Client: Which surface of the target does this binder cover? The target is a DUF5830 family protein from Haloarcula, possibly one domain of it, and the binder is a 67-residue minibinder.
Target sequence: MPDADRDPVELGVELLAHLEHAELSVADAIDRIETVTTNPQVQREILDTAAMRGVIDREDGLVRPRSRGTYVNFDADVVVREGSFTCKRCGADIGTGHFVQLDGGELGAFGSTCIRKVLGRDDE
Starting binder sequence: SERLRLYEEMVEMLEEVLDEIESALRKLRNSGDDSAENRRERRKYRRYKAETEAKLERYRRKKAAAQ

A model of the two together, with the target as the first chain:
Amino acid sequence: MPDADRDPVELGVELLAHLEHAELSVADAIDRIETVTTNPQVQREILDTAAMRGVIDREDGLVRPRSRGTYVNFDADVVVREGSFTCKRCGADIGTGHFVQLDGGELGAFGSTCIRKVLGRDDE
Amino acid sequence: SERLRLYEEMVEMLEEVLDEIESALRKLRNSGDDSAENRRERRKYRRYKAETEAKLERYRRKKAAAQ
């Protein structure tokens, strides 16, 4: 269905809840949030709301996602589709799209490398 | 001018983040702790500082271009 991201604040908070990083700089967190919205006021609202709800811990210019694996399901959180997509992270044209499944909708498409970087599934 | 205001807001946010990172680095440097753990922590914050500075520079250029 085409209405997966009706509320960018809720979608952004849900993205942060699914990050697998031990921590990020706020700048790196904003890089992930940019795949949801490019509006800085909304991005700040996402960070503030996530911190207020305990989804992240903010301190010293860092973001620490508080998800502890219990709700992280690698197979259930990402759906792969064939087609013609533009990657939300890098802007490349791709034939295989990866879509993060969030309660407020799905986020995508991403290439396989980009989805791992966004979610923190790559220890680079 | 609305675009200019949004870029200005991002610059202000990143400047605040950078101040927090630099304060954390000062605390680590001034602690007197020369452990491997303290050195790893300082290296981590220096990386975050560089990432933050790069993003701040990008938005400062966008702000200047929007004049």

Consultant: Mostly a helical one. It takes in the target's Val26 to Glu34 and Pro40 to Leu47, bordered by strand residues Arg58, Glu59 and Leu62 and by loop residues such as Glu23, Ser25, Asp60 and Gly61. Greasy spots (Val26, Ile30, Pro40, Leu47, Leu62) alternate with acids (Glu23, Asp31, Glu34) and a basic Arg44.

Two binder helices lie across it. In helix 1, the binder's Leu6, Met10, Met13 and Val17 supply greasy contacts, Glu16 pairs with the target's Arg44, and Glu20 hydrogen-bonds to the backbone of Gly61. In helix 2, the binder's Lys44 pairs with the target's Glu23, Tyr45 rests on Asp60 and Leu62, Tyr48 hydrogen-bonds to Glu23, Glu51 to Ser25 and Tyr59 to Glu34, while Lys55 pairs with Asp31 and Glu34. All of this, and every verdict on binding, is computed from predicted structures; nothing has been measured.

Client: The first mutant changes helix 1 twice: glutamate 9 to leucine and valine 17 to arginine. Will the target be bound less tightly?

Consultant: Yes, far less tightly, by prediction. The binder's Val17 had been sitting against the target's Val26 and Gly61, while Glu9 only grazed Gln41 and Arg44. With both edits, the model finds no placement it trusts, so there are no new contacts to read. A likely reason is that a long, charged arginine suits the greasy spot by Val26 poorly, though the edits were not separated. The start remains the current lead.

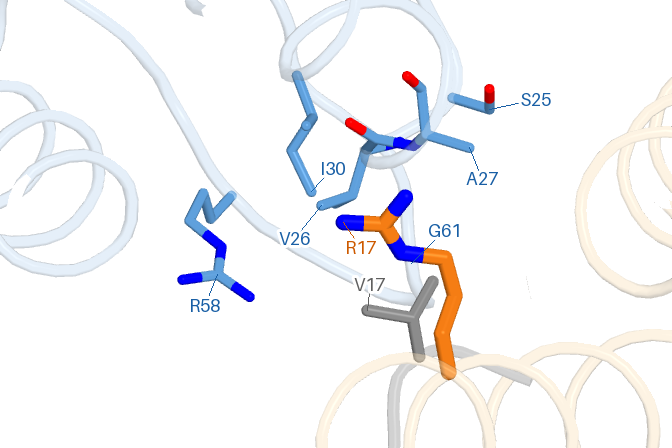
Valine 17 to arginine, old side chain gray and new one orange, near the target's Val26, Arg58 and Gly61 in blue. These views use one predicted model apiece and draw its polar contacts as dashes; a bond that most other predictions lack is treated as absent in the text.

Client: Does pairing glutamate 16 to leucine, in helix 1, with lysine 55 to aspartate, in helix 2, reduce how well the binder holds on?

Consultant: Yes, the predicted hold is greatly reduced. The binder's Glu16 had paired with the target's Arg44, and Lys55 with the target's Asp31 and Glu34, while also lying against Ala27 and Ile30. Again no trustworthy placement emerges. Charge probably explains it: leucine cannot pair with Arg44, and aspartate would face two acids. The current lead stays as it was.

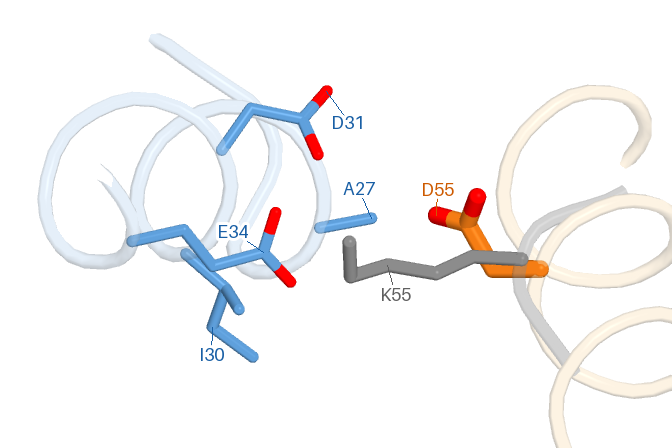
Lysine 55 to aspartate, near the target's Ala27, Ile30, Asp31 and Glu34.

Client: What is the expected outcome of arginine 5 to glutamate in helix 1 with tyrosine 48 to glutamine in helix 2?

Consultant: Probably diminished binding. Residue 5 of the binder has no lasting contact with the target before or after. At 48, glutamine still meets the target's Ser25 and Leu62 but loses Tyr48's hydrogen bond to Glu23 and its contact there. The binder's Glu51 also loses its hydrogen bond to Ser25. Losing those polar links may contribute, but the pair cannot be untangled. The start is still the lead.

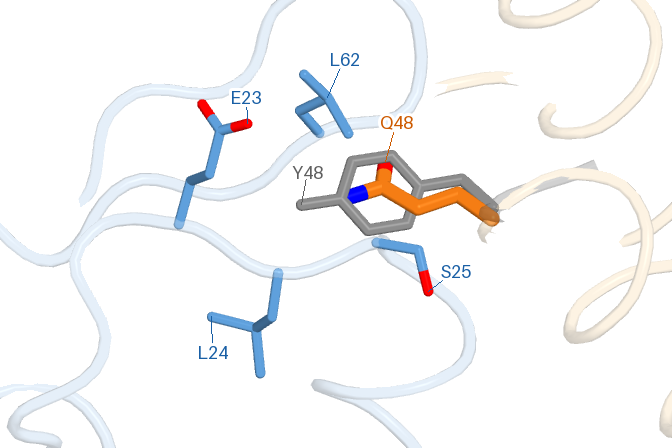
Tyrosine 48 to glutamine, near the target's Glu23, Ser25 and Leu62.

Client: Next come arginine 5 to tyrosine and glutamate 9 to histidine, both in helix 1. Will the target be bound less tightly?

Consultant: Yes, less tightly, according to the model. Tyrosine 5 touches the target no more than Arg5 did. Histidine 9 still brushes the target's Arg44 but no longer reaches Gln41. Elsewhere, the binder's Arg58 even gains a salt bridge to the target's Asp31. These contacts do not account for the drop, and the lead is unchanged.

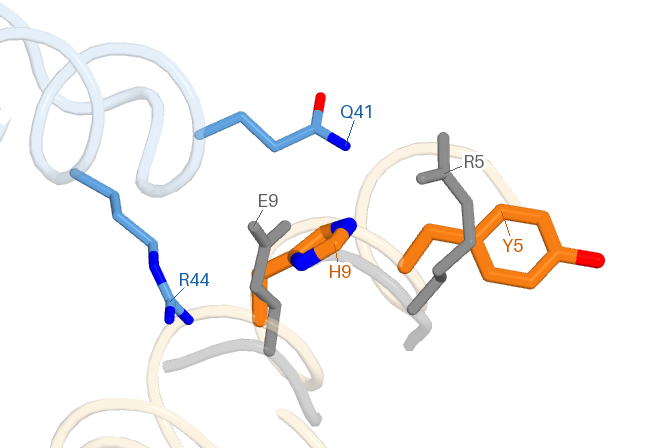
Arginine 5 to tyrosine and glutamate 9 to histidine, near the target's Gln41 and Arg44.

Client: Does glutamate 9 to glutamine, with tyrosine 45 to phenylalanine in helix 2, reduce the hold on the target?

Consultant: No, the predicted hold becomes firmer. Glutamine 9 now rests against the target's Pro40, where Glu9 only skimmed Gln41 and Arg44. Phenylalanine 45 keeps Tyr45's contacts with Asp60 and Leu62, so the hydroxyl seems dispensable there. The new proline contact may help, but the gain belongs to the pair. Both edits carry forward, and this mutant becomes the current lead.

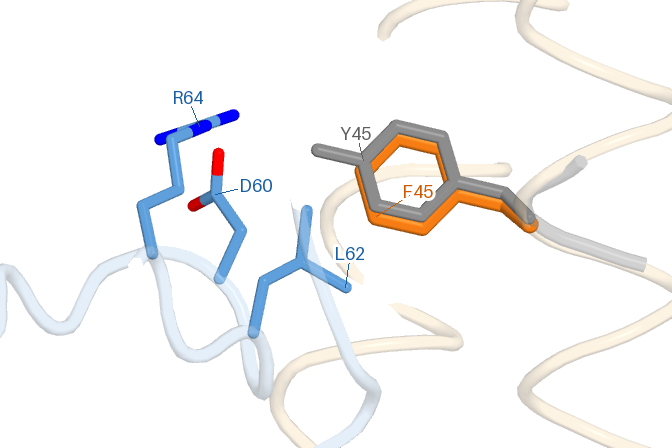
Tyrosine 45 to phenylalanine, near the target's Asp60, Leu62 and Arg64.

Client: On that lead, what is the expected outcome of leucine 6 to isoleucine and glutamate 16 to glutamine, both in helix 1?

Consultant: Probably much diminished binding. Isoleucine 6 keeps the target's Pro40 but drops Leu6's contact with Asn39. Glutamine 16 has no lasting contact, where Glu16 paired with the target's Arg44. The binder's Glu20 also loses touch with Gly61. The missing charge at 16 is a plausible cause, since neutral glutamine cannot form a salt bridge, but isoleucine is not cleared. The lead keeps Leu6 and Glu16.

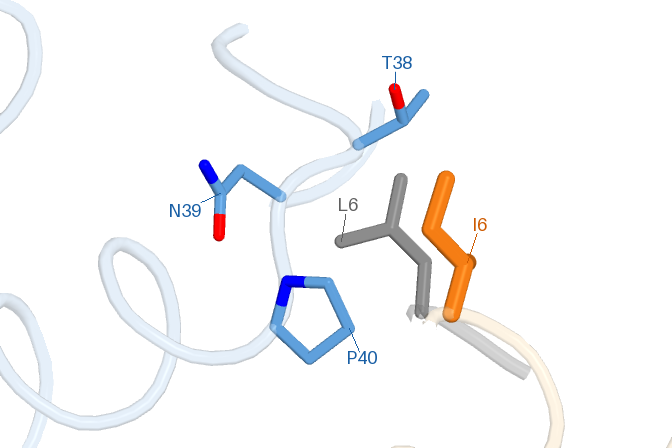
Leucine 6 to isoleucine, near the target's Thr38, Asn39 and Pro40.

Client: Will the target be bound less tightly after methionine 13 to aspartate in helix 1 and tyrosine 48 to glutamine in helix 2?

Consultant: Yes, far less tightly, as modelled. The binder's Met13 had been nestled against the target's Ile30, Pro40 and Arg44, and Tyr48 against Glu23, Ser25 and Leu62, with its bond to Glu23. The mutant yields no reliable placement. Glutamine 48 also appeared in an earlier mutant with a smaller predicted loss, so aspartate 13 is a suspect: a charged acid is a poor match for Ile30 and Pro40. The backgrounds differ, so that stays an inference. The lead stands.

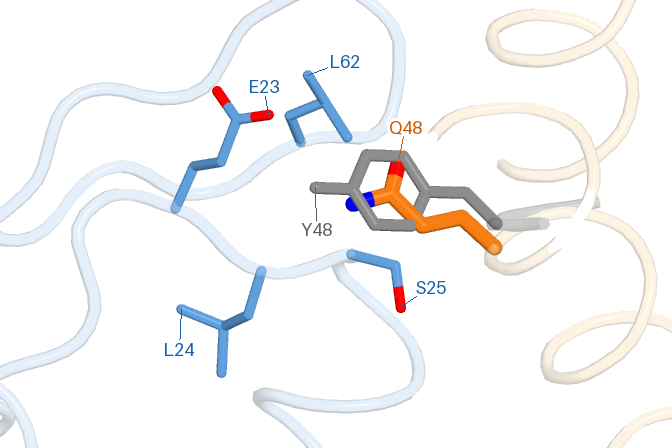
Tyrosine 48 to glutamine, in the company of methionine 13 to aspartate, near the target's Glu23, Ser25 and Leu62.

Client: Does changing two helix 2 tyrosines, tyrosine 48 to histidine and tyrosine 59 to phenylalanine, reduce the hold?

Consultant: No, the hold is predicted to be about the same. Histidine 48 keeps the target's Ser25 and Leu62 but gives up Glu23. Phenylalanine 59 loses Tyr59's hydrogen bond to Glu34 and only skims Pro40 and Gln43. Meanwhile the binder's Gln9 gains a hydrogen bond to Arg44, Met10 gains contact with Arg44, and Leu6 leaves Pro40. The new contacts may offset the lost ones. With no gain, neither edit is kept.

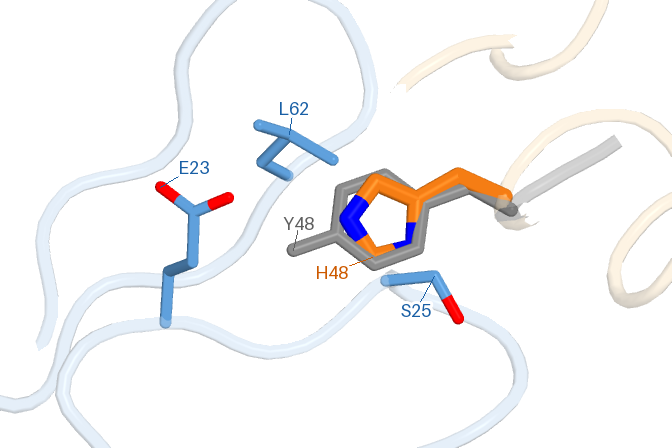
Tyrosine 48 to histidine, near the target's Glu23, Ser25 and Leu62.

Client: What is the expected outcome of leucine 6 to glycine in helix 1 and lysine 44 to alanine in helix 2?

Consultant: Probably improved binding. On paper both edits give something up. Glycine 6 just grazes the target's Pro40 and Gln41, where Leu6 rested on Asn39 and Pro40. Alanine 44 loses Lys44's salt bridge to Glu23, though it also removes a positive charge close to the target's Arg64. In return, the binder's Glu2 forms a hydrogen bond to Gln41 through its backbone, Arg3 meets Pro40 and Met10 meets Arg44, while Glu20 loses Gly61. Less bulk at 6 may let the start of helix 1 settle closer, but the edits are not separated. Both carry forward, joining glutamine 9 and phenylalanine 45 in the current lead.

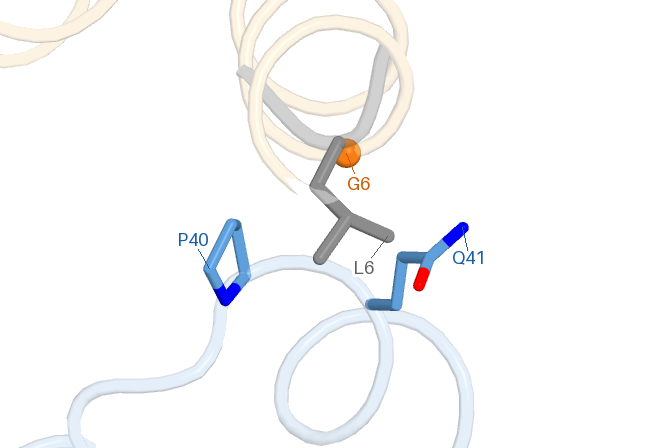
Leucine 6 to glycine, with the old binder laid onto the new pose, near the target's Pro40 and Gln41.

Client: Will the target be bound less tightly after glutamate 51 to histidine and threonine 52 to tryptophan, neighbours in helix 2?

Consultant: Yes, far less tightly, in the prediction. The binder's Glu51 had hydrogen-bonded to the target's Ser25, despite lying near the like-charged Asp28, and Thr52 lightly met Ser25 and Ala27. The mutant's placement cannot be trusted. Tryptophan is much larger than threonine, so crowding is a fair guess, with the loss of Glu51 a second candidate. The lead is unchanged.

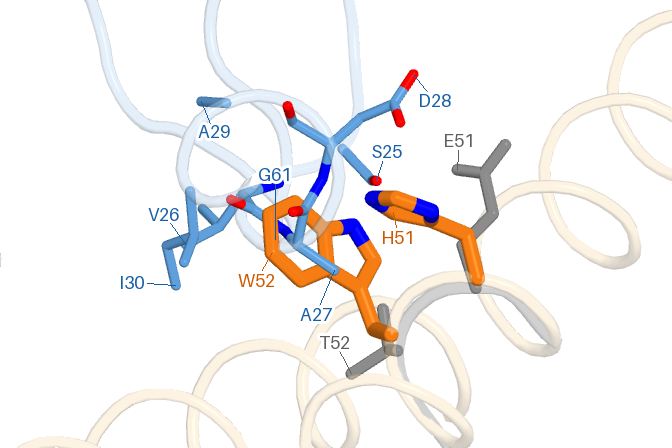
Glutamate 51 to histidine and threonine 52 to tryptophan, near the target's Ser25, Ala27, Asp28 and Ile30.

Client: Does glutamine 9 to aspartate, with phenylalanine 45 to glutamine, reduce how well the binder holds on?

Consultant: No, the computed hold is essentially unaffected. Residue 9 goes from grazing the target's Arg44 to hydrogen-bonding with it through the binder's backbone. Glutamine 45 only skims Leu62 and loses Asp60. The binder's Ile21 and Ala24 also lose their contacts with Gly61 and Asp60. More contact is lost than gained, so the contacts do not explain the tie. The lead keeps glutamine 9 and phenylalanine 45.

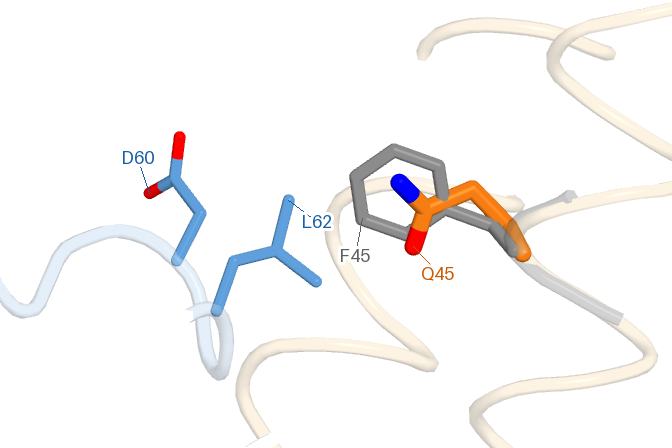
Phenylalanine 45 to glutamine, near the target's Asp60 and Leu62.

Client: What is the expected outcome of glutamate 20 to asparagine in helix 1 and tyrosine 48 to tryptophan in helix 2?

Consultant: Probably diminished binding. Asparagine 20 still meets the target's Asp60 but loses Glu20's hydrogen bond to the backbone of Gly61. Tryptophan 48 covers the same Glu23, Ser25 and Leu62 but without Tyr48's hydrogen bond to Glu23. The binder's Arg3, Ile21 and Ala24 each lose a contact too, though Arg3 gains a hydrogen bond to the backbone of Thr38. The two lost hydrogen bonds may matter together; neither can be blamed alone. The lead holds.

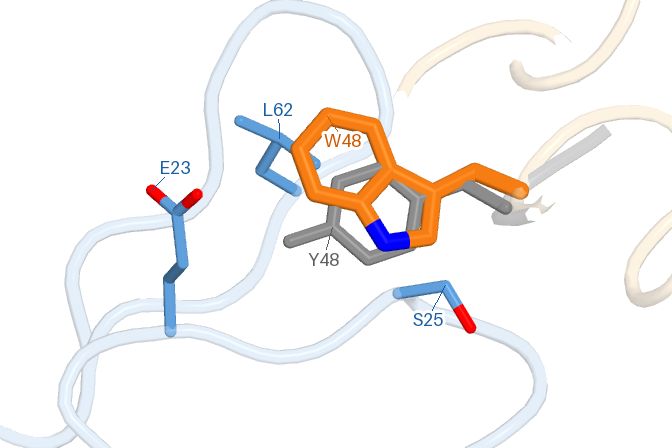
Tyrosine 48 to tryptophan, near the target's Glu23, Ser25 and Leu62.

Client: Will the target be bound less tightly after methionine 10 to glutamate and methionine 13 to tyrosine, both in helix 1?

Consultant: Yes, far less tightly, by prediction. In the lead, the binder's Met10 touches the target's Ile30, Pro40, Gln43 and Arg44, and Met13 touches Arg44 and Leu47. Neither replacement keeps a lasting contact, the whole binder shifts, and Glu2, Arg3 and Leu14 lose theirs as well. A charged glutamate is probably unwelcome between Ile30 and Pro40, though tyrosine 13 may share the blame. Both methionines stay in the lead.

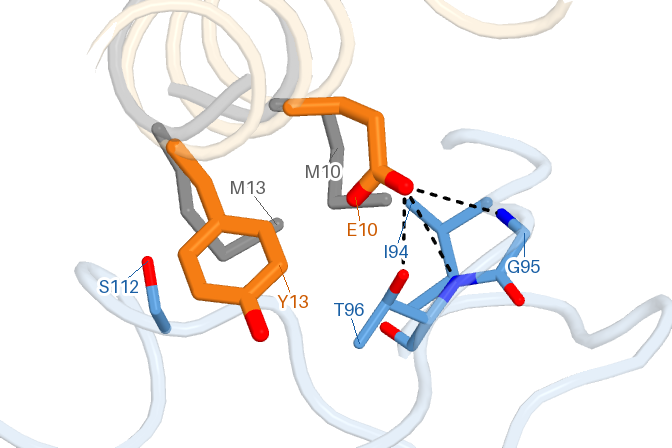
Methionine 10 to glutamate and methionine 13 to tyrosine, with the old binder laid onto the new pose, near the target's Ile94, Gly95, Thr96 and Ser112.

Client: Does arginine 3 to leucine, with glutamine 9 to glycine, reduce the hold? Both are in helix 1.

Consultant: No, the hold is predicted to be about the same. Leucine 3 rests on the target's Pro40 just as Arg3 did, and glycine 9 grazes Arg44 just as Gln9 did. The binder's Glu2 gains a hydrogen bond to Gln41. With the main contacts preserved, a tie is unsurprising. The lead is kept.

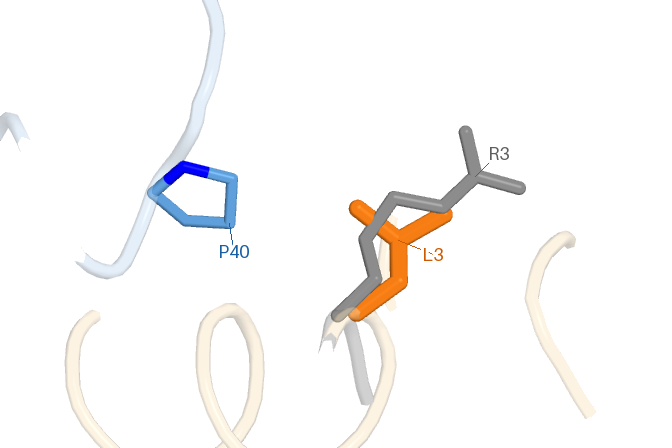
Arginine 3 to leucine, near the target's Pro40.

Client: What is the expected outcome of methionine 13 to tryptophan in helix 1 and tyrosine 48 to glutamate in helix 2?

Consultant: Probably diminished binding. Tryptophan 13 reaches more of the target than Met13, adding Val26, Ile30 and Arg58 to Arg44 and Leu47, and the binder's Glu16 gains a salt bridge to Arg58. Glutamate 48, however, keeps only Leu62, and phenylalanine 45 loses Leu62. An acid at 48 probably sits badly near the target's Glu23, although tryptophan's bulk could also cost something. Extra contact has not bought a better prediction, and the lead stands.

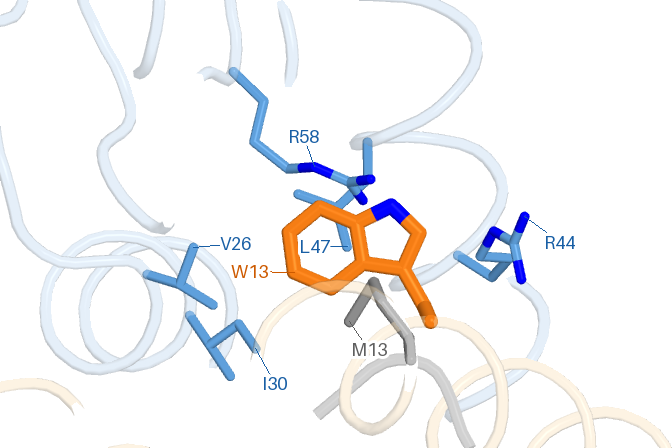
Methionine 13 to tryptophan, near the target's Val26, Ile30, Arg44, Leu47 and Arg58.

Client: Will the target be bound less tightly after tyrosine 7 to phenylalanine in helix 1 and phenylalanine 45 to methionine in helix 2?

Consultant: No, about equally tightly, as computed. Phenylalanine 7 stays on the target's Pro40, as Tyr7 did. Methionine 45 keeps Leu62 but loses Asp60, and the binder's Arg3 and Ile21 lose Pro40 and Gly61. Both replacements remain greasy, which may be why little changes. Neither is adopted.

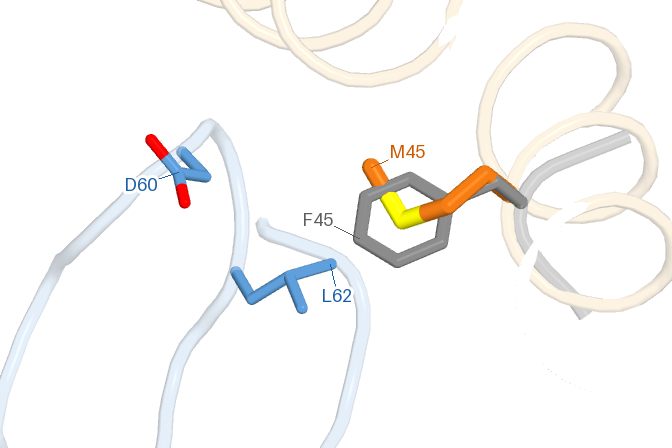
Phenylalanine 45 to methionine, near the target's Asp60 and Leu62.

Client: Which design is best overall, then?

Consultant: The current lead, which carries four edits to the start: leucine 6 to glycine, glutamate 9 to glutamine, lysine 44 to alanine and tyrosine 45 to phenylalanine. It is predicted to bind far better than the start, with a confident interface. Whether it binds in reality is unknown.
Final binder sequence: SERLRGYEQMVEMLEEVLDEIESALRKLRNSGDDSAENRRERRAFRRYKAETEAKLERYRRKKAAAQ

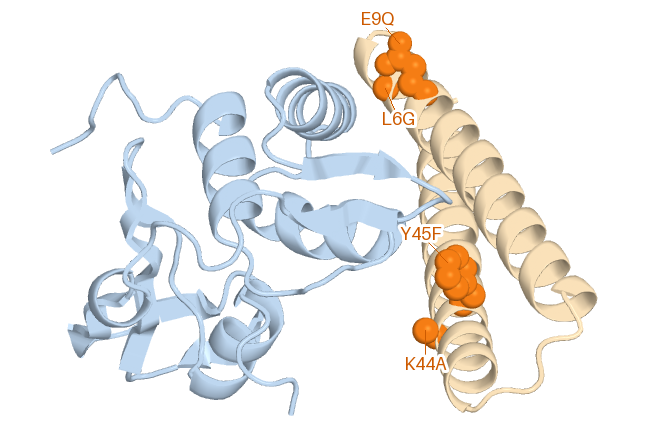
The whole final complex, target pale blue and binder pale orange, with the four changed side chains as orange spheres.

Client: What does this target want from a binder?

Consultant: The predictions favor a greasy stripe along helix 1. The binder's Met10, Met13 and Val17 face the target's Ile30, Pro40, Arg44, Leu47, Val26 and Gly61. Every mutant that changed one of them fared worse, and those that put a charge there fared far worse, though always alongside another edit.

They also favor matching charge. Lysine 55 suits the target's Asp31 and Glu34, so an acid there is best avoided. Both mutants that neutralized Glu16 fell far behind, again in company, so keeping it is prudent even though its salt bridge to Arg44 is not part of the final interface. Glutamate 20 and Glu51 are worth keeping for their hydrogen bonds to Gly61 and Ser25, on thinner evidence, and bulk at 52 looks risky.

Tyrosine 48 is the safest choice found beside Glu23, Ser25 and Leu62. Glutamine, tryptophan and glutamate there all came in losing pairs, but histidine came in a tie, so the bond to Glu23 is not strictly required.

Other positions are forgiving. Position 45 accepts phenylalanine, and glutamine or methionine there came in ties. Position 9 tolerates glutamine, aspartate or glycine, while leucine and histidine appeared only in weaker mutants. Leucine at 3 and phenylalanine at 7 or 59 also came in ties. Small residues at 6 and 44 belong to the best design, but only as a pair, so which of them helps remains open.